Student: The target is the CarD-like/TRCF RNAP-interacting domain-containing protein from Gemmatimonadota, and the binder is a nanobody. Residues are numbered sequentially along each chain as shown.
Target sequence: MKILREGDRGYALAPERGRVEIVYEYRTVELEKSKAMVSNVLVGVDTETGDVLTVPAQSTPKLKAAREAKKREVMSVRMPRELDDVLHLVADRYRVAPRQFAPAVIRYYLTLACANGDVAQRLRTLSKTRLATGRCQKALRLRIQRELVVWLRDIAVATEGATKSDMVRGAIVAAKEDVLDGRARERQRQLEAIARAV
Starting nanobody: EVQLVESGGGLVQAGGSLRLSCAASGRTFSDFSMGWFRQAPGKERTFVARISSSGSLTYYADSVKGRFTISRDNAKNTVYLQMNSLKPEDTAIYYCAAKLFYSGGRNTTYWGQGTQVTVSS

A model of the two together, with the target as the first chain:
Amino acid sequence: MKILREGDRGYALAPERGRVEIVYEYRTVELEKSKAMVSNVLVGVDTETGDVLTVPAQSTPKLKAAREAKKREVMSVRMPRELDDVLHLVADRYRVAPRQFAPAVIRYYLTLACANGDVAQRLRTLSKTRLATGRCQKALRLRIQRELVVWLRDIAVATEGATKSDMVRGAIVAAKEDVLDGRARERQRQLEAIARAV
Amino acid sequence: EVQLVESGGGLVQAGGSLRLSCAASGRTFSDFSMGWFRQAPGKERTFVARISSSGSLTYYADSVKGRFTISRDNAKNTVYLQMNSLKPEDTAIYYCAAKLFYSGGRNTTYWGQGTQVTVSS
């Protein structure tokens, strides 16, 4: 595949002017739906008007990735200090920093629960255990995909009134059972792979 | 919304010089390709010069090559047109233009209100 460079020239069809000379320039492109600005996109422009007449194939993946980027939201959940200790113990097992790894662990279990009602019910049940129901004196902030936030908003219907906090606290207890109590080799292996990626 | 305000026009003798400025506000200036166009009395608006959003590429109408220089200062949100060796045929209203492209294929142009340049013989 030939890679075009800034300043390369070519020809394209322009409305009402026929065949015109173009030059390839890097431009910022605004996405129609998200309004996100995508910088450093090579485009072919009319040399005089500056109108973009073509977008070369080398630029398509960058625009596709930007259109497919998931919008993320911050979610805050309060929890017992003992669950923070669990997150530190789980991170220590995989020799990773808890600040980087704890959100990934929680996202892992929420994603499983979103896909599987039995997992969702497990997390709800675990959120009622003594470990998960103490004084909620620790704030946890998570950046998660909008799709998971939407699912968590709607989970009460599927889980007899479970809240976002219940699902997050249940996920931490599930991590204790699977990792620290040694109950689920496949989930441990999946979490180890996630830890290597942090 | 982008607002463009031209300045620096006026009356000058043939052979003289002027520097036009165009200040941009409302949106990030470095996102735009910027250009100068002019319209003489009774004529259509015509291309004078254009500069890429980074400033790395410049283009000129044949009638102004070697006499006019377009430049931009992205920190000041301003594009300039240095006009040297002016001729009476350069007399026109000079317009600043900014170009934006949308991923759906649409091009949008924002225009300033123009500044008059008059070159007397």
């Amino acid at each position: 595949m030939k890679i075009l460079r800034e300043g390369d020239r070519g020809y394209a069809l322009a409305p009402e002017r026929g065949r015109v000379e173009i030059v390839y320039e890097y431009r910022t492109v605004e996405l129609e739906k998200s309004k996100a600005m995508v910088s450093n996109v090579l485009v072919g422009v009319d040399t005089e008007t500056g109108d973009v007449l073509t977008v070369p194939a080398q630029s398509t993946p960058k625009l596709k990735a930007a259109r497919e980027a998931k919008k993320r939201e911050v979610m805050s959940v309060r929890m017992p200090r003992e669950l923070d200790d669990v997150l530190h113990l789980v991170a220590d097992r995989y020799r990773v920093a808890p600040r980087q790894f704890a959100p990934a662990v929680i996202r892992y279990y929420l994603t499983l629960a979103c896909a599987n009602g039995d997992v969702a019910q497990r997390l709800r049940t675990l959120s009622k255990t003594r470990l998960a129901t103490g004084r909620c004196q620790k704030a946890l902030r998570l950046r998660i995909q909008r799709e998971l936030v939407v699912w968590l908003r709607d989970i009460a219907v599927a889980t007899e009134g479970a809240t976002k906090s219940d699902m997050v606290r249940g996920a931490i207890v599930a991590a204790k059972e699977d990792v620290l109590d040694g109950r689920a080799r496949e989930r441990q292996r999946q979490l180890e792979a996630i830890a290597r990626a942090v | 919304e982008v607002q463009l305000v031209e300045s620096g026009g006026g009356l000058v003798q043939a052979g003289g010089s002027l520097r036009l400025s165009c200040a941009a506000s409302g949106r990030t200036f470095s996102d735009f390709s910027m250009g100068w166009f002019r319209q003489a009395p009774g004529k259509e608006r015509t291309f004078v010069a254009r500069i890429s959003s980074s400033g790395s590429l410049t283009y000129y109408a044949d009638s102004v090559k070697g006499r006019f220089t377009i430049s931009r200062d992205n920190a000041k949100n301003t594009v300039y047109l240095q006009m040297n060796s002016l001729k009476p045929e350069d007399t026109a209203i000079y317009y600043c233009a900014a170009k934006l492209f949308y991923s759906g294929g649409r091009n949008t142009t924002y225009w300033g209100q123009g500044t008059q340049v008059t070159v007397s013989s």

Tutor: Both the complexes and the verdicts on binding here come from computed structure predictions and the scores of their interfaces, not from measurements.

Student: The first design has two replacements, Tyr59→Thr in CDR2 and Asn107→Val in CDR3. Tyr59 lies against the target's Val23, Glu25 and Thr47 and hydrogen-bonds to Glu25. Asn107 touches the target's Asp51 and hydrogen-bonds to the backbone of Val52. Is binding to the target preserved in the Tyr59→Thr, Asn107→Val variant?

Tutor: No, it's predicted to be greatly reduced, so the start remains the best design so far. The model gives no dependable placement for either new side chain. Valine can't make asparagine's side-chain hydrogen bond, which may be part of the loss, but the pair doesn't show which replacement matters more.

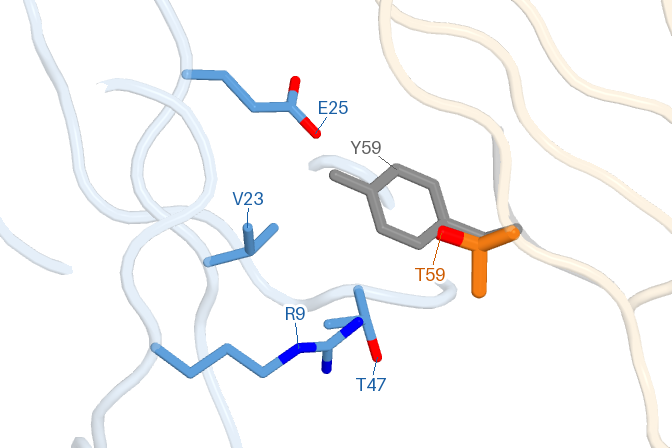
Tyr59→Thr laid onto the earlier design's pose, with the old side chain gray, the new one orange and the target's Arg9, Val23, Glu25 and Thr47 blue. Here and below, any dashes link polar atoms that lie close in one sampled model; some don't hold up in repeat predictions, and the text doesn't count them.

Student: Next, Ser103→Glu and Asn107→Leu, both in CDR3. Ser103 pairs backbone to backbone with the target's Glu30, rests on Leu31, and its side chain hydrogen-bonds to the backbone of Glu32. Asn107 has the contacts I just described. Does this pair help or hurt?

Tutor: Hurts, and badly, according to the prediction; the start is kept. Again the new contacts can't be read reliably. Glutamate brings negative charge close to the target's Glu30 and Glu32, a plausible source of repulsion, though Asn107→Leu could be just as responsible.

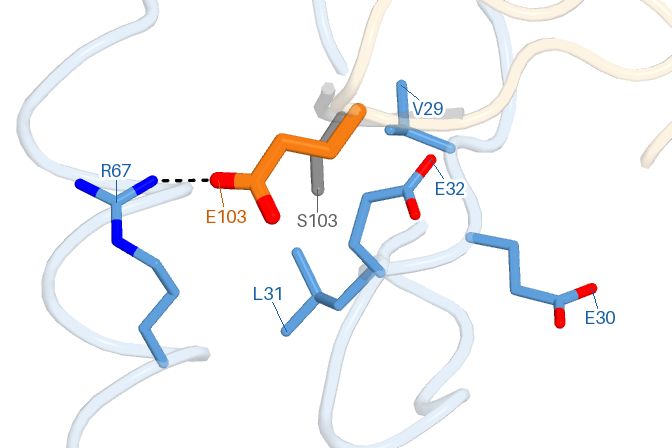
Ser103→Glu beside the target's Val29, Glu30, Leu31, Glu32 and Arg67.

Student: Now a single replacement in CDR3, Tyr102→Val. The tyrosine lies against the target's Glu30 and Glu32. Is Tyr102→Val likely to make the binder stickier toward the target?

Tutor: Yes, the prediction has it stickier, and this becomes the best design so far. Val102 still touches Glu30 and Glu32. Elsewhere, the binder's Arg106 now sits near the target's Lys35, a like charge that shouldn't help. The listed contacts therefore don't explain the gain; they show only that the tyrosine's bulk and hydroxyl aren't needed here.

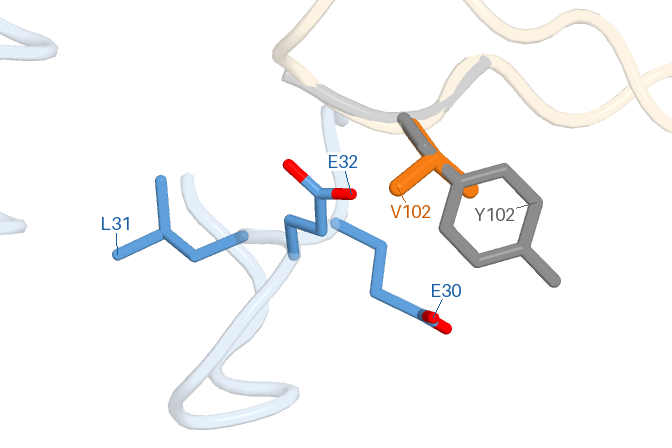
Tyr102→Val beside the target's Glu30, Leu31 and Glu32.

Student: With Val102 in place, the next design has Lys99→Tyr and Asn107→Phe in CDR3. Lys99 forms a salt bridge with the target's Asp51, touches Thr49 and hydrogen-bonds to its backbone. Asn107 still meets Asp51 and the backbone of Val52. I was wondering whether you might tell me if this change makes a weaker binder of the target.

Tutor: Yes, a much weaker binder is predicted, and the Val102 design stays. Neither aromatic residue has a trustworthy position in the model. Tyrosine lacks the positive charge that pairs with Asp51, which probably costs something, but the share due to Asn107→Phe is unknown.

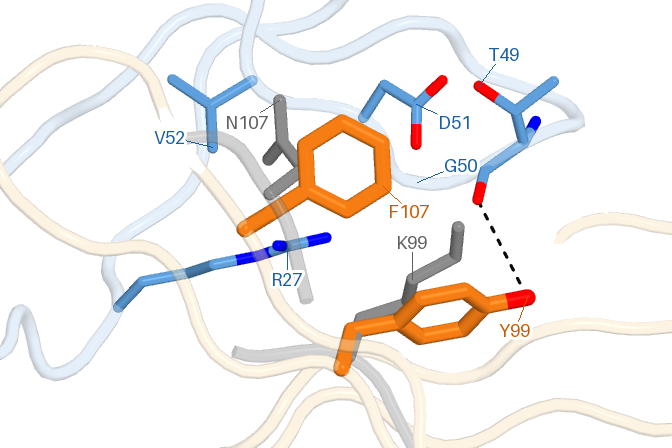
Lys99→Tyr and Asn107→Phe beside the target's Arg27, Thr49, Gly50, Asp51 and Val52.

Student: Back to Ser103 in CDR3, this time alone: Ser103→Arg. The serine has its backbone pairing with the target's Glu30 and its side-chain hydrogen bond to the backbone of Glu32. Would this variant bind the target weaker than the best design so far, or stronger?

Tutor: Weaker, most likely, so it isn't carried forward. Arg103 keeps the backbone pairing and reaches the target's Leu31 and Leu63, but the hydrogen bond to Glu32 is gone. The likely reason is that contact with two leucines is poor compensation for a charged side chain.

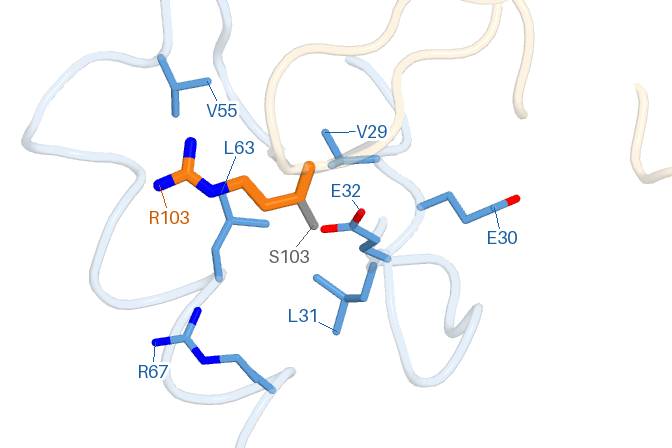
Ser103→Arg beside the target's Val29, Glu30, Leu31, Glu32, Val55, Leu63 and Arg67.

Student: Two replacements in CDR2 follow, Ser53→Leu and Tyr59→Asn. Ser53 hydrogen-bonds to the backbone of the target's Tyr26; Tyr59 touches Val23, Glu25 and Thr47 and hydrogen-bonds to Glu25. When you have a moment, I would like to know how this variant compares with the best design so far in its affinity for the target.

Tutor: It is predicted to outperform it, and it becomes the best design so far. Leu53 gives up the hydrogen bond but lies against the target's Arg27 and Thr28. Asn59 keeps only Thr47, and the binder's Arg50 loses a hydrogen bond to that residue's backbone. Leucine's larger nonpolar surface may outweigh these losses, but the two replacements weren't separated.

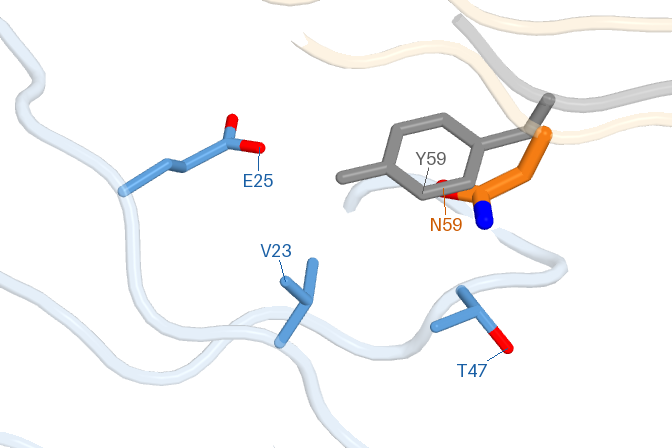
Tyr59→Asn beside the target's Val23, Glu25 and Thr47.

Student: Still in CDR2, the next replacement is Leu57→Trp. The leucine nestles against the target's Glu6, Gly7 and Glu25. Is binding to the target preserved in the Leu57→Trp variant?

Tutor: No, it's predicted to be reduced, and Leu57 stays. Trp57 touches only Val23. Arg50 and Asn59 of the binder both gain hydrogen bonds to the backbone of the target's Thr47, though Arg50 no longer rests against that residue. Tryptophan is probably too bulky for the place leucine fills.

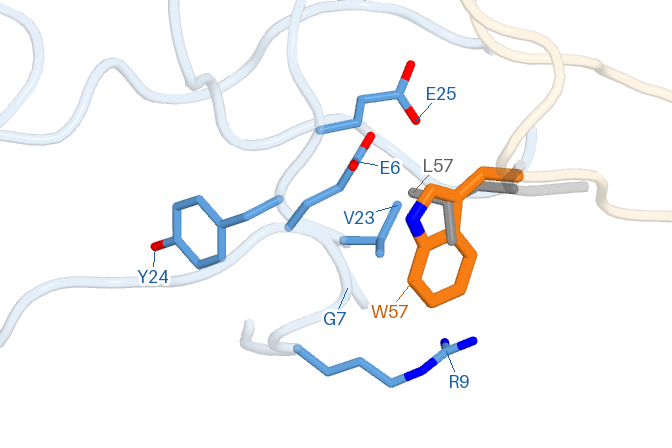
Leu57→Trp beside the target's Glu6, Gly7, Arg9, Val23, Tyr24 and Glu25.

Student: Then Ser52→Phe in CDR2 together with Lys99→Met in CDR3. Ser52 only grazes the target's Glu25, while Lys99 hydrogen-bonds to the backbone of Thr49, touches Gly50 and forms its salt bridge with Asp51. Does the pair help or hurt?

Tutor: Hurts, by a large predicted margin, so both original residues remain. The new side chains can't be placed with any certainty. Uncharged methionine can't form the salt bridge with Asp51, a likely part of the cost, though Phe52 may contribute too.

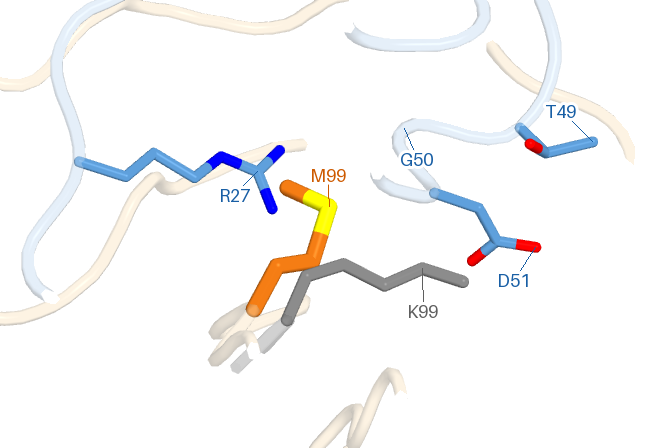
Lys99→Met beside the target's Arg27, Thr49, Gly50 and Asp51.

Student: Another pair: Ser52→Asn in CDR2 and Phe101→Tyr in CDR3. Ser52 is at the margin, near Glu25. Phe101 sits against the target's Val29, Val52 and Val55, and its backbone pairs with that of Glu30. Is this likely to make the binder stickier toward the target?

Tutor: Yes, likely stickier by the prediction, and this is now the best design so far. Tyr101 keeps every one of phenylalanine's contacts, and Asn52 stays marginal, near Glu6 and Glu25. The binder's Leu57 even loses its contact with Glu25. Nothing in these contacts accounts for the improvement, or says which replacement brings it.

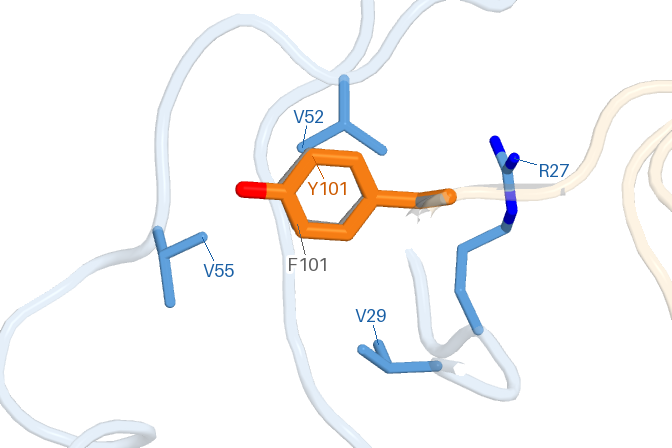
Phe101→Tyr beside the target's Arg27, Val29, Val52 and Val55.

Student: Lys99 comes up again in CDR3, now alone, as Lys99→Thr. It still has its salt bridge with the target's Asp51, its hydrogen bond to the backbone of Thr49 and its contact with Gly50. I was wondering whether you might tell me if this makes a weaker binder of the target.

Tutor: Yes, a weaker binder is predicted, and Lys99 is kept. All three contacts vanish; instead, Thr99 hydrogen-bonds through its own backbone to the target's Arg27. Threonine is short and uncharged, so losing the attraction to Asp51 is the likely reason.

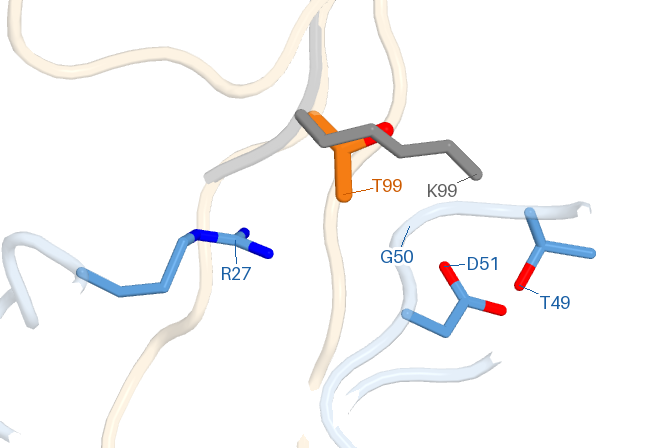
Lys99→Thr beside the target's Arg27, Thr49, Gly50 and Asp51.

Student: The next design joins Asp31→Ala in CDR1 with Ser103→Asn in CDR3. Asp31 hydrogen-bonds to the target's Thr28 and touches Met37. Ser103 pairs with the backbone of Glu30, rests on Leu31 and hydrogen-bonds to the backbone of Glu32. Would this variant bind the target weaker than the best design so far, or stronger?

Tutor: Weaker, most likely, so neither replacement is adopted. Ala31 keeps only Thr28, without the hydrogen bond. Asn103 keeps only the backbone pairing with Glu30. Losing serine's side-chain hydrogen bond may matter, as with Ser103→Arg, but this pair can't settle it.

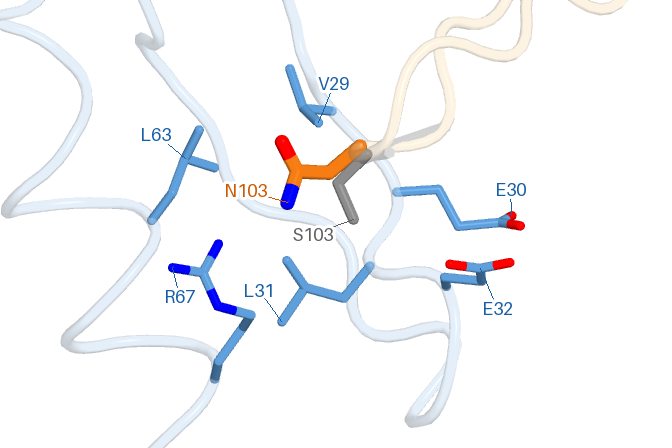
Ser103→Asn beside the target's Val29, Glu30, Leu31, Glu32, Leu63 and Arg67.

Student: Now Leu53→Val in CDR2 with Lys99→Arg in CDR3. Leu53 lies against the target's Arg27 and Thr28; Lys99 has the contacts with Thr49, Gly50 and Asp51. When you have a moment, I would like to know how this variant compares with the best design so far in its affinity for the target.

Tutor: It is predicted to fall short, and the earlier residues stay. Arg99 keeps the salt bridge and the hydrogen bond to Thr49's backbone but loses Gly50. Val53 only brushes Tyr26 and Arg27, while the binder's Leu57 regains Glu25. Valine's smaller nonpolar surface may be the weakness, though Arg99 can't be cleared.

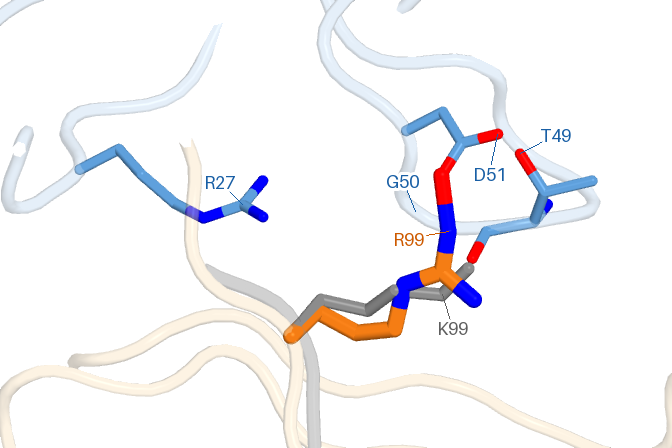
Lys99→Arg beside the target's Arg27, Thr49, Gly50 and Asp51.

Student: Position 52 in CDR2 returns with Asn52→Lys. The asparagine has only marginal contact with the target's Glu6 and Glu25. Is binding to the target preserved in the Asn52→Lys variant?

Tutor: No, it's predicted to be greatly reduced, and Asn52 stays. Lys52 does touch both glutamates and forms a salt bridge with Glu6. Meanwhile, three binder neighbours each lose a contact: Arg50 with Thr47, Leu53 with Arg27 and Leu57 with Glu6. The longer side chain's new charge pair probably doesn't repay that disturbance.

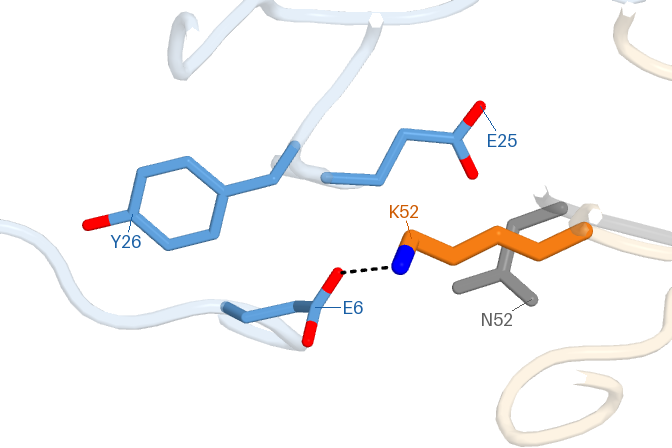
Asn52→Lys beside the target's Glu6, Glu25 and Tyr26.

Student: Another pair is Asp31→Asn in CDR1 and Tyr101→Asn in CDR3. Asp31 hydrogen-bonds to the target's Thr28 and touches Met37; Tyr101 sits against Val29, Val52 and Val55 and pairs with the backbone of Glu30. Does this help or hurt?

Tutor: Hurts, and by a wide predicted margin, so it's dropped. Asn31 keeps all of aspartate's contacts. Asn101 keeps the backbone pairing but loses Val55. New hydrogen bonds from the binder's Ser33 to Arg27 and Asn52 to Glu6 don't rescue it. A small polar side chain among valines is the likelier culprit, though the pair isn't separated.

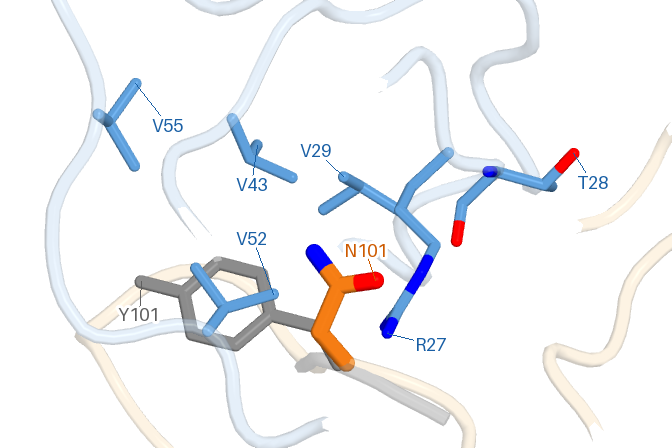
Tyr101→Asn beside the target's Arg27, Thr28, Val29, Val43, Val52 and Val55.

Student: Asn52 is replaced once more, by histidine: Asn52→His, starting from the same marginal contacts with Glu6 and Glu25. Is it likely to make the binder stickier toward the target?

Tutor: No, it's likely far less sticky in the prediction, and Asn52 remains. His52 touches Glu25 and hydrogen-bonds to the backbone of Tyr26, and the binder's Arg50 gains a hydrogen bond to Thr47's backbone. Leu57 loses Gly7. As with lysine, a larger side chain gains contacts of its own yet ranks lower, perhaps because it crowds its surroundings.

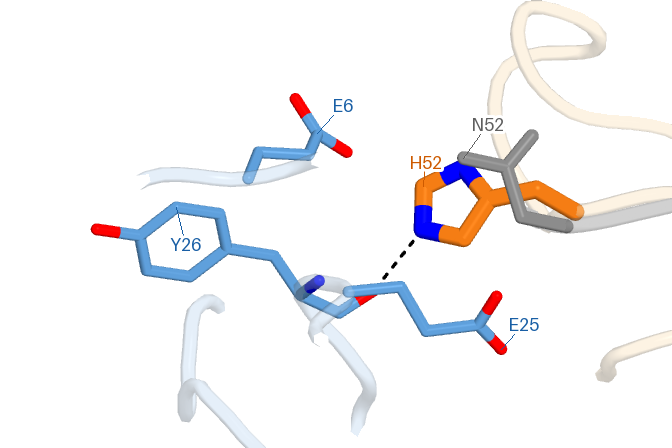
Asn52→His beside the target's Glu6, Glu25 and Tyr26.

Student: Two more CDR2 replacements come together, Arg50→Phe and Asn59→Gly. Arg50 forms a salt bridge with the target's Glu25 and touches Thr47 and Gly50, despite a like charge nearby at Arg27. Asn59 touches Thr47. I was wondering whether you might tell me if this makes a weaker binder of the target.

Tutor: Yes, a far weaker binder is predicted, so both residues stay. Phe50 makes only slight contact with Val23, Glu25 and Thr47, and Gly59 makes none that lasts. Ser33 and Asn52 gain hydrogen bonds to Arg27 and Glu6. Losing arginine's charge opposite Glu25 is a likely cost, but Gly59 may add to it.

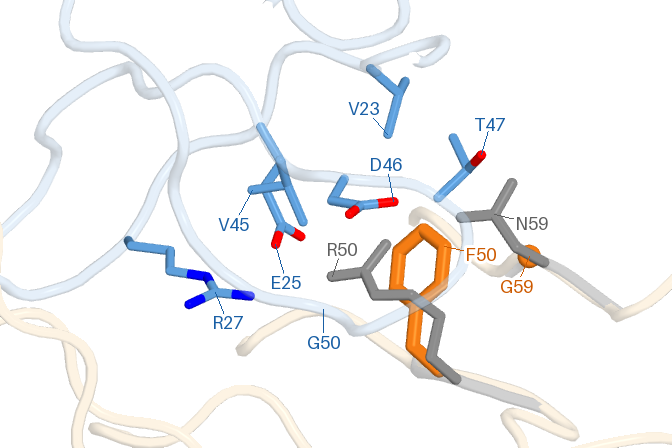
Arg50→Phe and Asn59→Gly beside the target's Val23, Glu25, Arg27, Val45, Asp46, Thr47 and Gly50.

Student: Position 31 in CDR1 is now changed alone, Asp31→Ile. The aspartate has its hydrogen bond to the target's Thr28 and its contact with Met37. Would this variant bind the target weaker than the best design so far, or stronger?

Tutor: Probably neither; the prediction puts them roughly equal, and the aspartate is kept. Ile31 still touches Thr28 but loses the hydrogen bond and Met37. Its nonpolar surface may offset those losses.

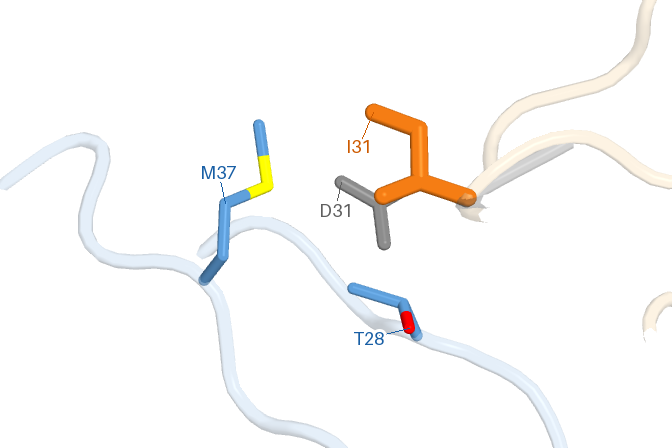
Asp31→Ile beside the target's Thr28 and Met37.

Student: Which design stands at the end, and how does it differ from the start?

Tutor: The one with Ser52→Asn, Ser53→Leu, Tyr59→Asn, Phe101→Tyr and Tyr102→Val, predicted to bind far better than the start.
Best design: EVQLVESGGGLVQAGGSLRLSCAASGRTFSDFSMGWFRQAPGKERTFVARINLSGSLTNYADSVKGRFTISRDNAKNTVYLQMNSLKPEDTAIYYCAAKLYVSGGRNTTYWGQGTQVTVSS

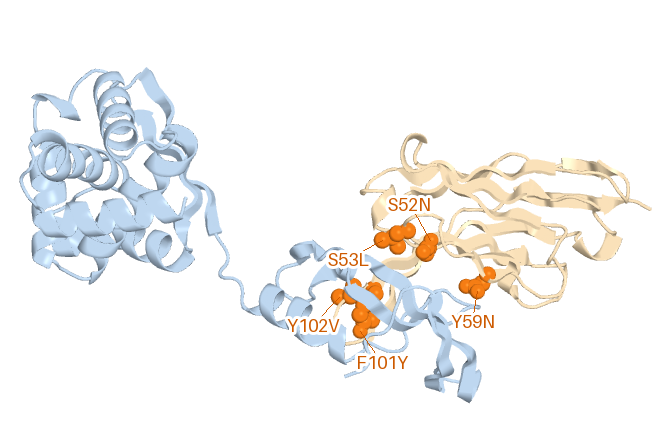
The whole complex, with the target pale blue, the binder pale orange and the side chains that differ from the start as orange spheres.

Student: What does this target want from a binder?

Tutor: The predictions favor a positive charge at 99, facing Asp51. Lysine ranks above every alternative tried, though only threonine was tested alone. They also favor arginine at 50, opposite Glu25, on the evidence of one paired design.

In CDR3, keep serine at 103: arginine alone ranks lower, as do glutamate and asparagine in pairs. Keep asparagine at 107 too, since valine, leucine and phenylalanine all appear in much weaker designs, though never alone. Position 101 seems to want an aromatic ring among the valines, and 102 does better with valine than tyrosine.

In CDR2, leucine suits 57 better than tryptophan and looks favorable at 53. Keep 52 small, as serine or asparagine; lysine and histidine each cost a lot, even while gaining contacts. Position 59 remains unclear because it never changed alone, and 31 tolerates isoleucine.

So avoid removing the charges that face Asp51 and Glu25, putting nonpolar side chains at 107, or crowding 52 and 57. And don't judge a design by its number of contacts: some of the predicted gains here come with fewer.